# A nanobody against a Verrucomicrobiota carrier domain

The starting design is a nanobody that sits across helices and loops of a carrier domain-containing protein from Verrucomicrobiota. All structures and binding effects here are model predictions, so experiments could tell a different story.

Target: MTTPTKGKTETVRRLILATLPEATGDNPPIFGAGAPLDSLGLVNFLADLEYRLTEELGREIVLASDRAMSQGRSPFRDVASLTDYIVELLAE

Starting nanobody: QVQLVESGGGLVQPRGSLRLSCAASGFTVSGAIMSWYRQAPGKEREMVSTITGSGGVTNYSDSVKGRFTISRDNAKNTVYLHMNSLKPEDTAVYYCNALLEDEIPWGQGTQVTVSS

Predicted starting complex, target first:
């Protein structure tokens, strides 16, 4: 058995992609130039994803938090960044 | 370079009003999610209000709903926080930030003090 986050990484990535069906490729963008979501789209996406994560993982997950906003670099740029951020949240 | 500068803080009486400004440079506020946060001494920084770039959708924390209003002036590239019915509990440093594609810049903050 590998690290405890390995199964969570795959689960989180899958939930993100399920919430962003227009995403294609190995590391799809989410928000920003050339990305599918504008600012309102991002807000709606995060609300949907929070719901999915809460239902799947059995704990309340808040994505647009002070912690996210304190990262310096945006965790919402692409699927890989958001996956890594959520896995970090789950490990606490 | 991306910069946010808050202004308009000060000392105000209870039940008074104050308008904070957040002037942005290096990006367009209509393309970002703009937010106000505050941090009182000894407390964690908390969200006060947000406004989306597209659609102008606003949100408020429960503690300020009905008393504070966030607004945006695209021509001045500035976001405002209109604070009414101020309470001593609103005493804090108020910060604005922007959620951009790659980064989340913050201003230096502006002090609001509501005297008892």
């Amino acid at each position: 058995m590998t690290t405890p986050t390995k199964g969570k990484t795959e689960t989180v990535r899958r939930l993100i992609l399920a919430t962003l069906p227009e995403a294609t490729g190995d590391n799809p963008p989410i928000f920003g130039a050339g990305a599918p979501l504008d600012s309102l789209g991002l807000v709606n996406f995060l609300a949907d994803l929070e719901y999915r994560l809460t239902e799947e993982l059995g704990r309340e997950i808040v994505l647009a938090s002070d912690r996210a906003m304190s990262q310096g670099r945006s965790p919402f740029r692409d699927v890989a960044s958001l996956t890594d951020y959520i896995v970090e949240l789950l490990a606490e | 370079q991306v910069q946010l500068v808050e202004s308009g803080g000060g000392l105000v009486q209870p039940r008074g009003s104050l308008r904070l400004s957040c002037a942005a440079s290096g990006f367009t506020v209509s393309g970002a999610i703009m937010s106000w946060y505050r941090q009182a001494p000894g407390k964690e920084r908390e969200m006060v209000s947000t406004i989306t770039g597209s659609g102008g959708v606003t949100n408020y924390s429960d503690s300020v709903k009905g008393r504070f209003t966030i607004s945006r002036d695209n021509a001045k590239n500035t976001v405002y926080l209109h604070m009414n019915s101020l309470k001593p509990e609103d005493t804090a440093v108020y910060y604005c930030n922007a959620l951009l594609e790659d980064e989340i810049p913050w201003g230096q903050g502006t002090q609001v003090t509501v005297s008892s």

Numbering runs sequentially along each chain. The nanobody's CDR1 and CDR2 gather around target Ser39 and Leu40. Its CDR3 stretches over target Gly32, Met69 and the loop from Gly72 to Arg77, where binder Asp102 forms a salt bridge with Arg77. From the framework, Arg45 pairs with target Asp66 and Trp106 rests on target Met69.

Each mutant is built on, and compared with, the best design so far: the incumbent. Changes always refer to binder residues.

## Glu101Arg

Here Glu101Arg raises predicted binding. In CDR3, the glutamate lay against target Gly32 and Arg77 and hydrogen bonded to the backbone of Ala33. Arginine keeps only the Gly32 contact, and binder Asp102 loses its salt bridge too. The contacts do not explain the gain, but Arg101 joins the incumbent.

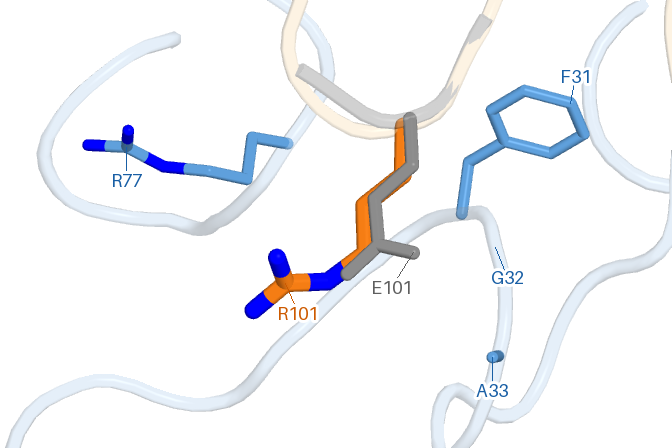
Glu101Arg beside target Phe31, Gly32, Ala33 and Arg77, with the old side chain gray, the new one orange and target residues blue. Only one of the repeated predictions is pictured each time, with dashes for its possible hydrogen bonds; some don't hold up in repeat predictions, and the text doesn't count them.

## Gly31Ala/Leu100Asn

When Gly31Ala/Leu100Asn is introduced into the incumbent, predicted binding weakens. Position 31 in CDR1 and position 100 in CDR3 only graze the target, before and after. Binder Asp102 regains its salt bridge with target Arg77, while Arg101 comes close to that same positive charge. Repulsion may contribute, but neither change can be singled out, and both are dropped.

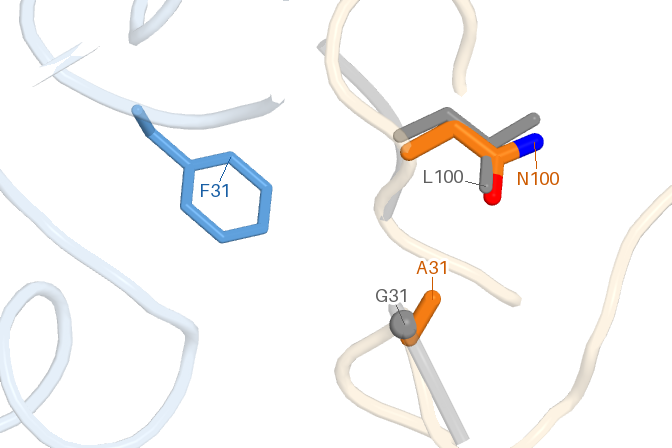
Gly31Ala and Leu100Asn, with target Phe31.

## Arg101Asp/Ile104Asn

With Arg101Asp/Ile104Asn, the modelled binder appears to hold the target far less tightly. No reliable binding position emerges, so the new contacts are unknown. In CDR3, Ile104 had nestled against target Met69 and Ser74, and polar asparagine may be a poor partner for methionine. Arg101 changes too, so the cause is uncertain. The incumbent stays.

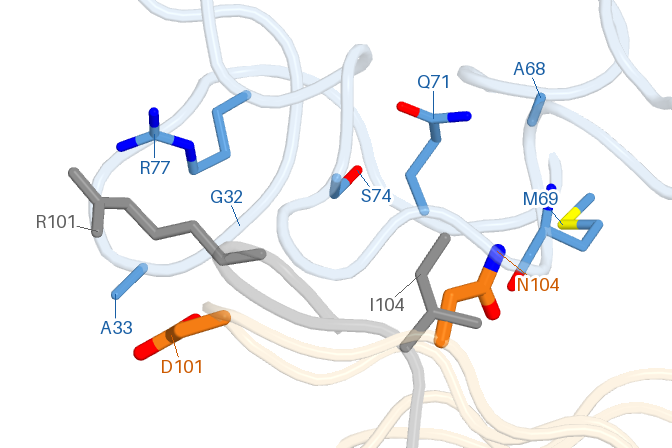
Arg101Asp and Ile104Asn among target Gly32, Ala33, Met69, Ser74 and Arg77.

## Ile33Thr/Arg101Trp

Here Ile33Thr/Arg101Trp sharply lowers predicted binding, and the model cannot place the nanobody with confidence. Threonine offers less nonpolar surface where CDR1's Ile33 met target Ser39, while tryptophan puts a rigid ring system where a flexible arginine met target Gly32. Either could be the problem, and neither is kept.

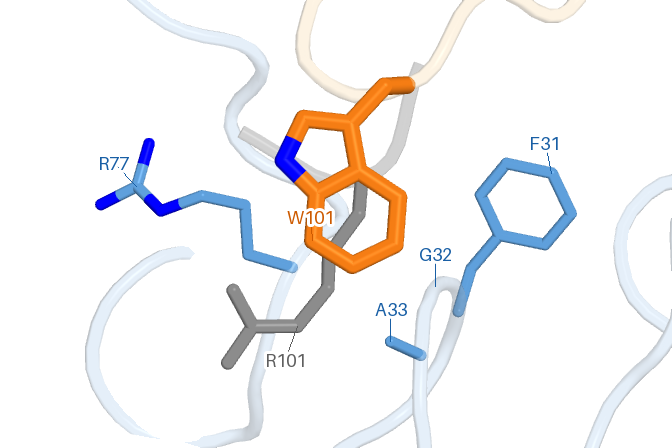
Arg101Trp beside target Phe31, Gly32, Ala33 and Arg77.

## Thr52Ser/Arg101Thr

When Thr52Ser/Arg101Thr is introduced, predicted binding falls steeply and the docking becomes uncertain. Serine removes a methyl group from the CDR2 residue resting on target Ser39, and threonine has much less reach than arginine toward target Gly32. Shrinking both may leave too little surface in contact. The pair is set aside.

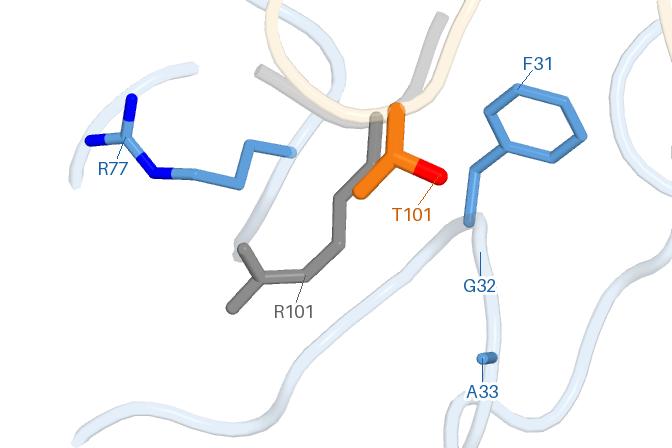
Arg101Thr with target Phe31, Gly32, Ala33 and Arg77.

## Leu99Val

With Leu99Val, the binder is predicted to bind more tightly. This CDR3 leucine leaned on target Phe76, whereas the smaller valine meets Phe31 and Met69 as well. Elsewhere, binder Ile33 now reaches target Leu42, and Arg45 settles against target Asp66. A compact, branched side chain probably lets the nanobody sit closer on this hydrophobic patch. Val99 is carried forward.

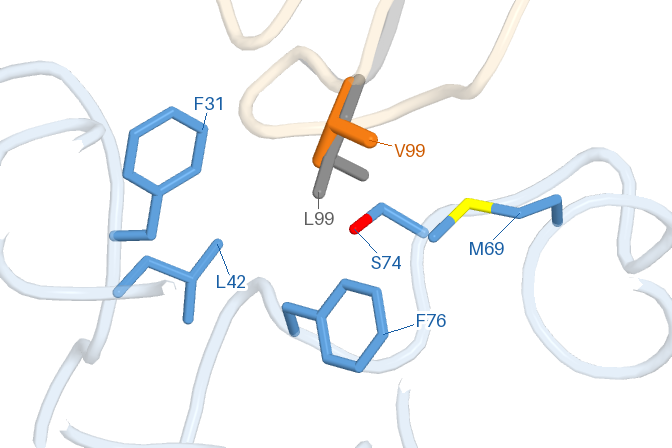
Leu99Val among target Phe31, Leu42, Met69, Ser74 and Phe76.

## Gly53Leu/Ile104Leu

Here Gly53Leu/Ile104Leu greatly reduces predicted binding, leaving no trustworthy arrangement to inspect. Gly53 in CDR2 had hydrogen bonded through its backbone to target Ser39, and adding a side chain may crowd that approach. Leucine at 104 stays hydrophobic but presents a different shape to target Met69. Their effects cannot be separated, and both are discarded.

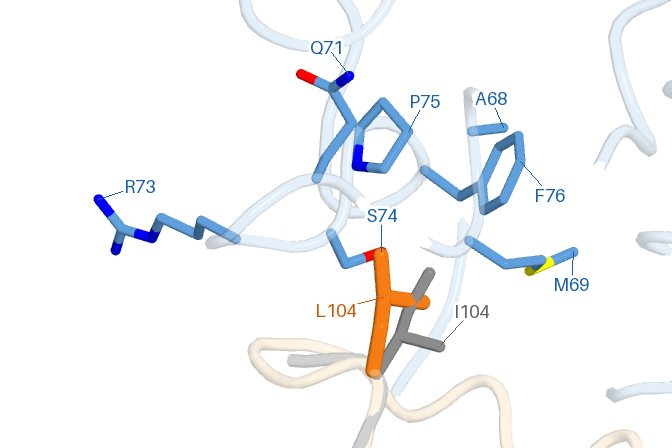
Ile104Leu near target Ala68, Met69, Ser74 and Phe76.

## Arg101Gly

When Arg101Gly is introduced into the incumbent, predicted binding is much weaker. Arginine lay against target Gly32, whereas glycine merely brushes the surrounding loops. Removing the positive charge near target Arg77 does not compensate. The side chain's contact seems to matter more, and glycine may also loosen CDR3. Arg101 stays.

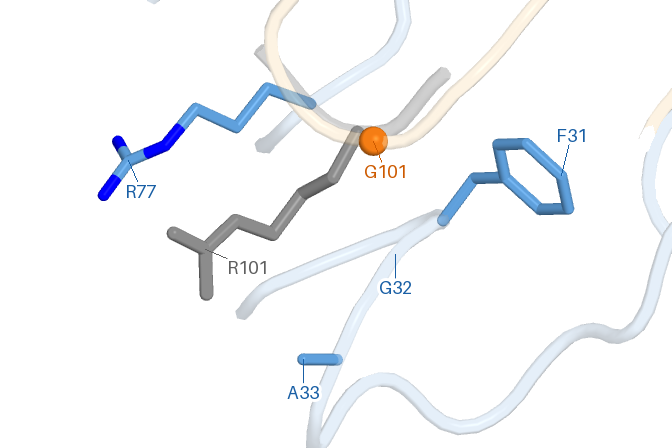
Arg101Gly beside target Phe31, Gly32, Ala33 and Arg77.

## Thr52Val

With Thr52Val, the modelled binder appears to grip more tightly. Threonine was by now touching target Ser39 and Leu40, and valine keeps those contacts while adding Val43. Swapping a hydroxyl for a methyl group plausibly suits this nonpolar helix face.

Binder Ser54 loses its hydrogen bond to target Asp38, but the backbones of Leu100 and Arg101 now bond to target Ser74, and Arg101 rests against Arg77. Val52 enters the incumbent.

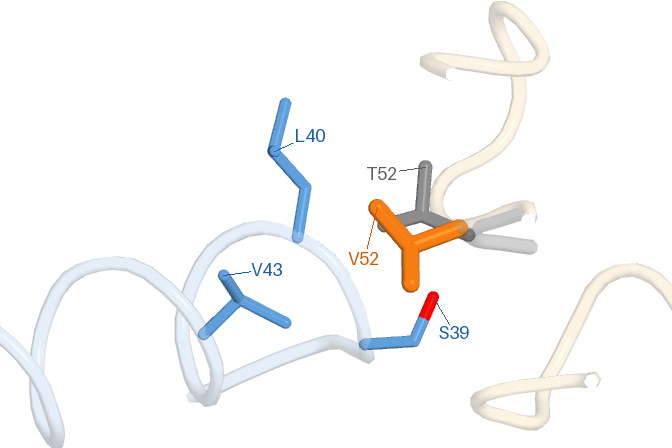
Thr52Val with target Ser39, Leu40 and Val43.

## Glu103Leu/Ile104Tyr

Here Glu103Leu/Ile104Tyr cuts predicted binding severely, and no convincing complex forms. Glu103 in CDR3 only skimmed the target loop. Ile104 was more involved, contacting target Met69 and Ser74 and bonding backbone to backbone with Gly72. Tyrosine may be too bulky there, although losing the glutamate could also matter. The incumbent is unchanged.

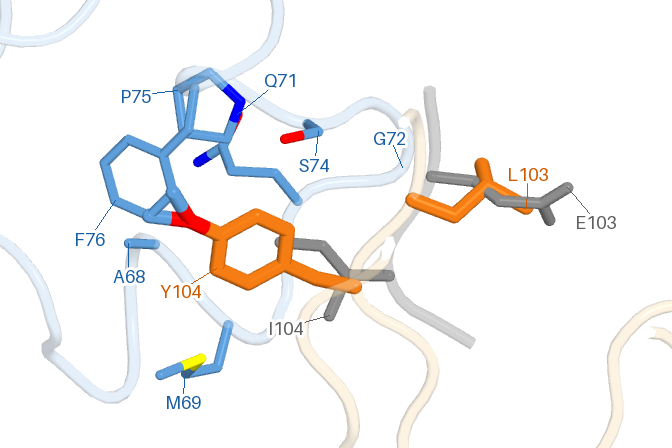
Glu103Leu and Ile104Tyr near target Met69, Gly72, Ser74 and Phe76.

## Arg101Gly alongside Val52

When Arg101Gly is introduced into the incumbent that now carries Val52, predicted binding weakens. Arginine had been lying against target Phe31, Gly32 and Arg77, which glycine hardly reaches. The backbone bonds from binder positions 100 and 101 to target Ser74 also disappear, suggesting that the side chain helps hold CDR3 in place. Arginine is retained.

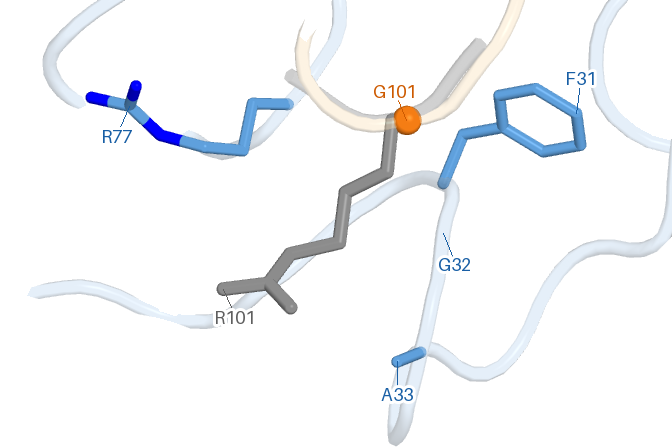
Arg101Gly in the Val52 design, with target Phe31, Gly32, Ala33 and Arg77.

## Arg101Asp

With Arg101Asp, the binder is expected to bind less tightly. A negative charge looks like a natural partner for target Arg77, yet no salt bridge forms. The short aspartate keeps the Gly32 contact but gives up Phe31, Arg77 and the backbone bond to Ser74. Reach may help here, though it cannot be everything, since the starting glutamate also trailed arginine. The change is dropped.

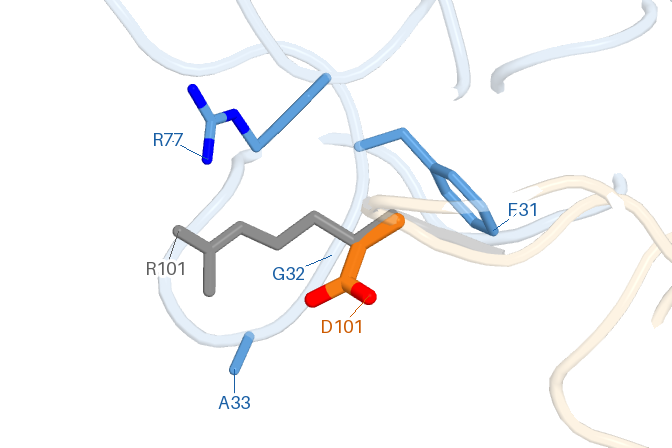
Arg101Asp beside target Phe31, Gly32, Ala33 and Arg77.

## Gly53Leu/Arg101Ser

Here Gly53Leu/Arg101Ser lowers predicted binding by a wide margin. Leucine loses glycine's backbone bond to target Ser39, and nearby binder Val57 comes away from target Leu40. Serine, meanwhile, makes only glancing contact with the loops that arginine covered. Both CDR2 and CDR3 seem to loosen, so neither change alone can be blamed, and neither is kept.

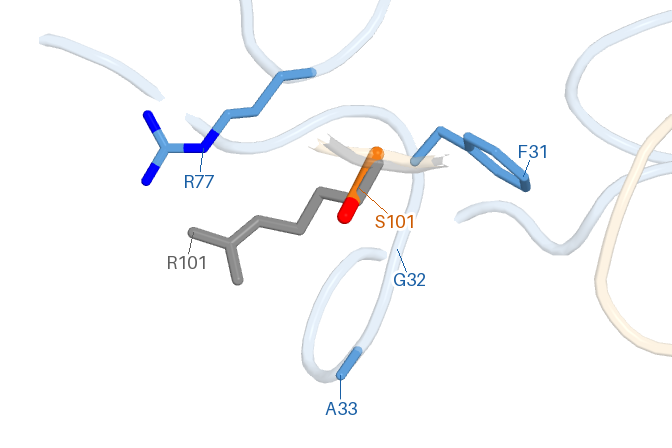
Arg101Ser with target Phe31, Gly32, Ala33 and Arg77.

## Val99Leu/Arg101Asp

When Val99Leu/Arg101Asp is introduced, predicted binding drops sharply. Leucine keeps target Phe76 but loses Met69, and binder Ile33 parts from target Leu42. Aspartate bonds to the backbone of target Ala33 but sheds arginine's other contacts apart from Gly32. The loss is larger than with Arg101Asp alone, which supports valine as the better fit at 99. The incumbent stands.

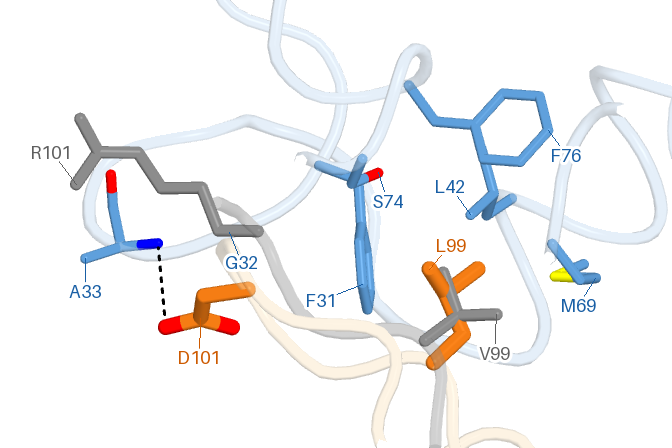
Val99Leu and Arg101Asp among target Phe31, Gly32, Ala33, Leu42, Met69, Ser74 and Phe76.

## Gly31Lys/Ile33Leu

With Gly31Lys/Ile33Leu, the binder is predicted to hold the target more tightly. Lysine, like glycine before it, stays at the fringe of the interface. Isoleucine touched target Ser39, Leu42 and Val43, while leucine keeps just Val43.

Between them, binder Ala32 gains a backbone hydrogen bond to target Ser39. In CDR3, Val99 takes up contact with target Phe31 as Arg101 leaves it, and the backbone bonds from 100 and 101 to target Ser74 are lost. A better seated CDR1 may explain the gain, but the credit cannot be divided. Both changes are carried forward.

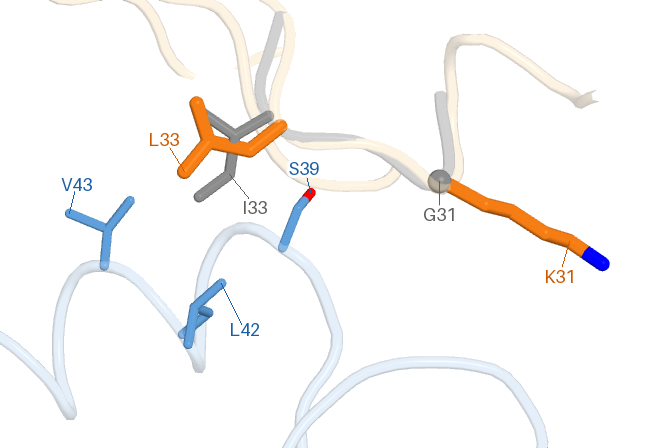
Gly31Lys and Ile33Leu with target Ser39, Leu42 and Val43.

## Ala32Phe/Leu100Tyr

Here Ala32Phe/Leu100Tyr brings a large fall in predicted binding, and the nanobody's placement becomes unreliable. Ala32 in CDR1 had supplied a backbone bond to target Ser39, while Leu100 only brushed target Phe31 and Ser74. Either aromatic ring could crowd the interface or reshape its loop. Both are rejected.

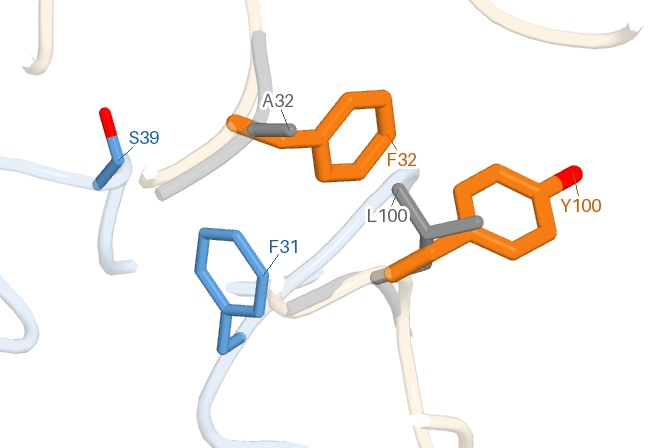
Ala32Phe and Leu100Tyr laid onto the earlier design's pose, with target Phe31 and Ser39.

## The resulting design

The best design overall carries Gly31Lys/Ile33Leu/Thr52Val/Leu99Val/Arg101. Its Arg101 replaces the starting glutamate. It is predicted to bind far better than the starting nanobody, and its interface is modelled with confidence.

Final nanobody: QVQLVESGGGLVQPRGSLRLSCAASGFTVSKALMSWYRQAPGKEREMVSTIVGSGGVTNYSDSVKGRFTISRDNAKNTVYLHMNSLKPEDTAVYYCNAVLRDEIPWGQGTQVTVSS

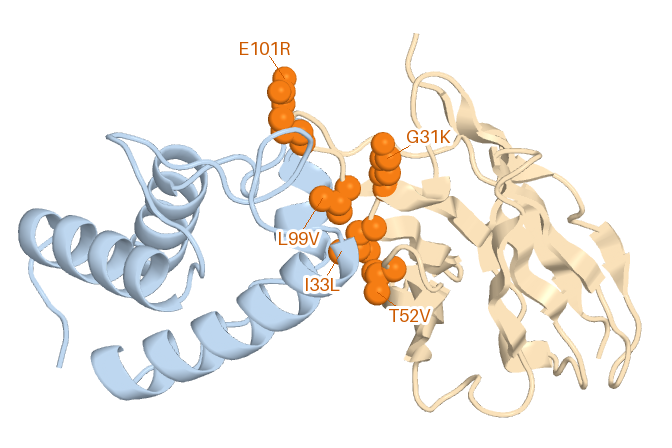
The whole final complex, with the target pale blue, the binder pale orange and side chains that differ from the start shown as orange spheres.

## What this target wants from a binder

The predictions favor compact hydrophobic side chains in two places: valine at binder position 52, against target Ser39 and Leu40, and valine at 99, against target Phe31, Met69 and Phe76. Binder Leu33 and Val57 add nonpolar contact with target Val43 and Leu40, though Leu33 is only tested together with Lys31.

At binder position 101, they favor a long arginine lying along target Gly32 and Arg77, despite the like charge. Glycine, aspartate and glutamate each do less well in direct comparisons.

The rest of the modelled interface is worth preserving. Binder Ala32 and Gly53 bond through their backbones to target Ser39, Asp102 and Arg45 form salt bridges with target Arg77 and Asp66, and Ile104 and Trp106 cover target Met69.

The predictions argue against shortening Arg101 or returning to leucine at 99. They also counsel caution over bulky residues at 32 and 53 and over replacing Ile104, although that evidence comes entirely from paired changes.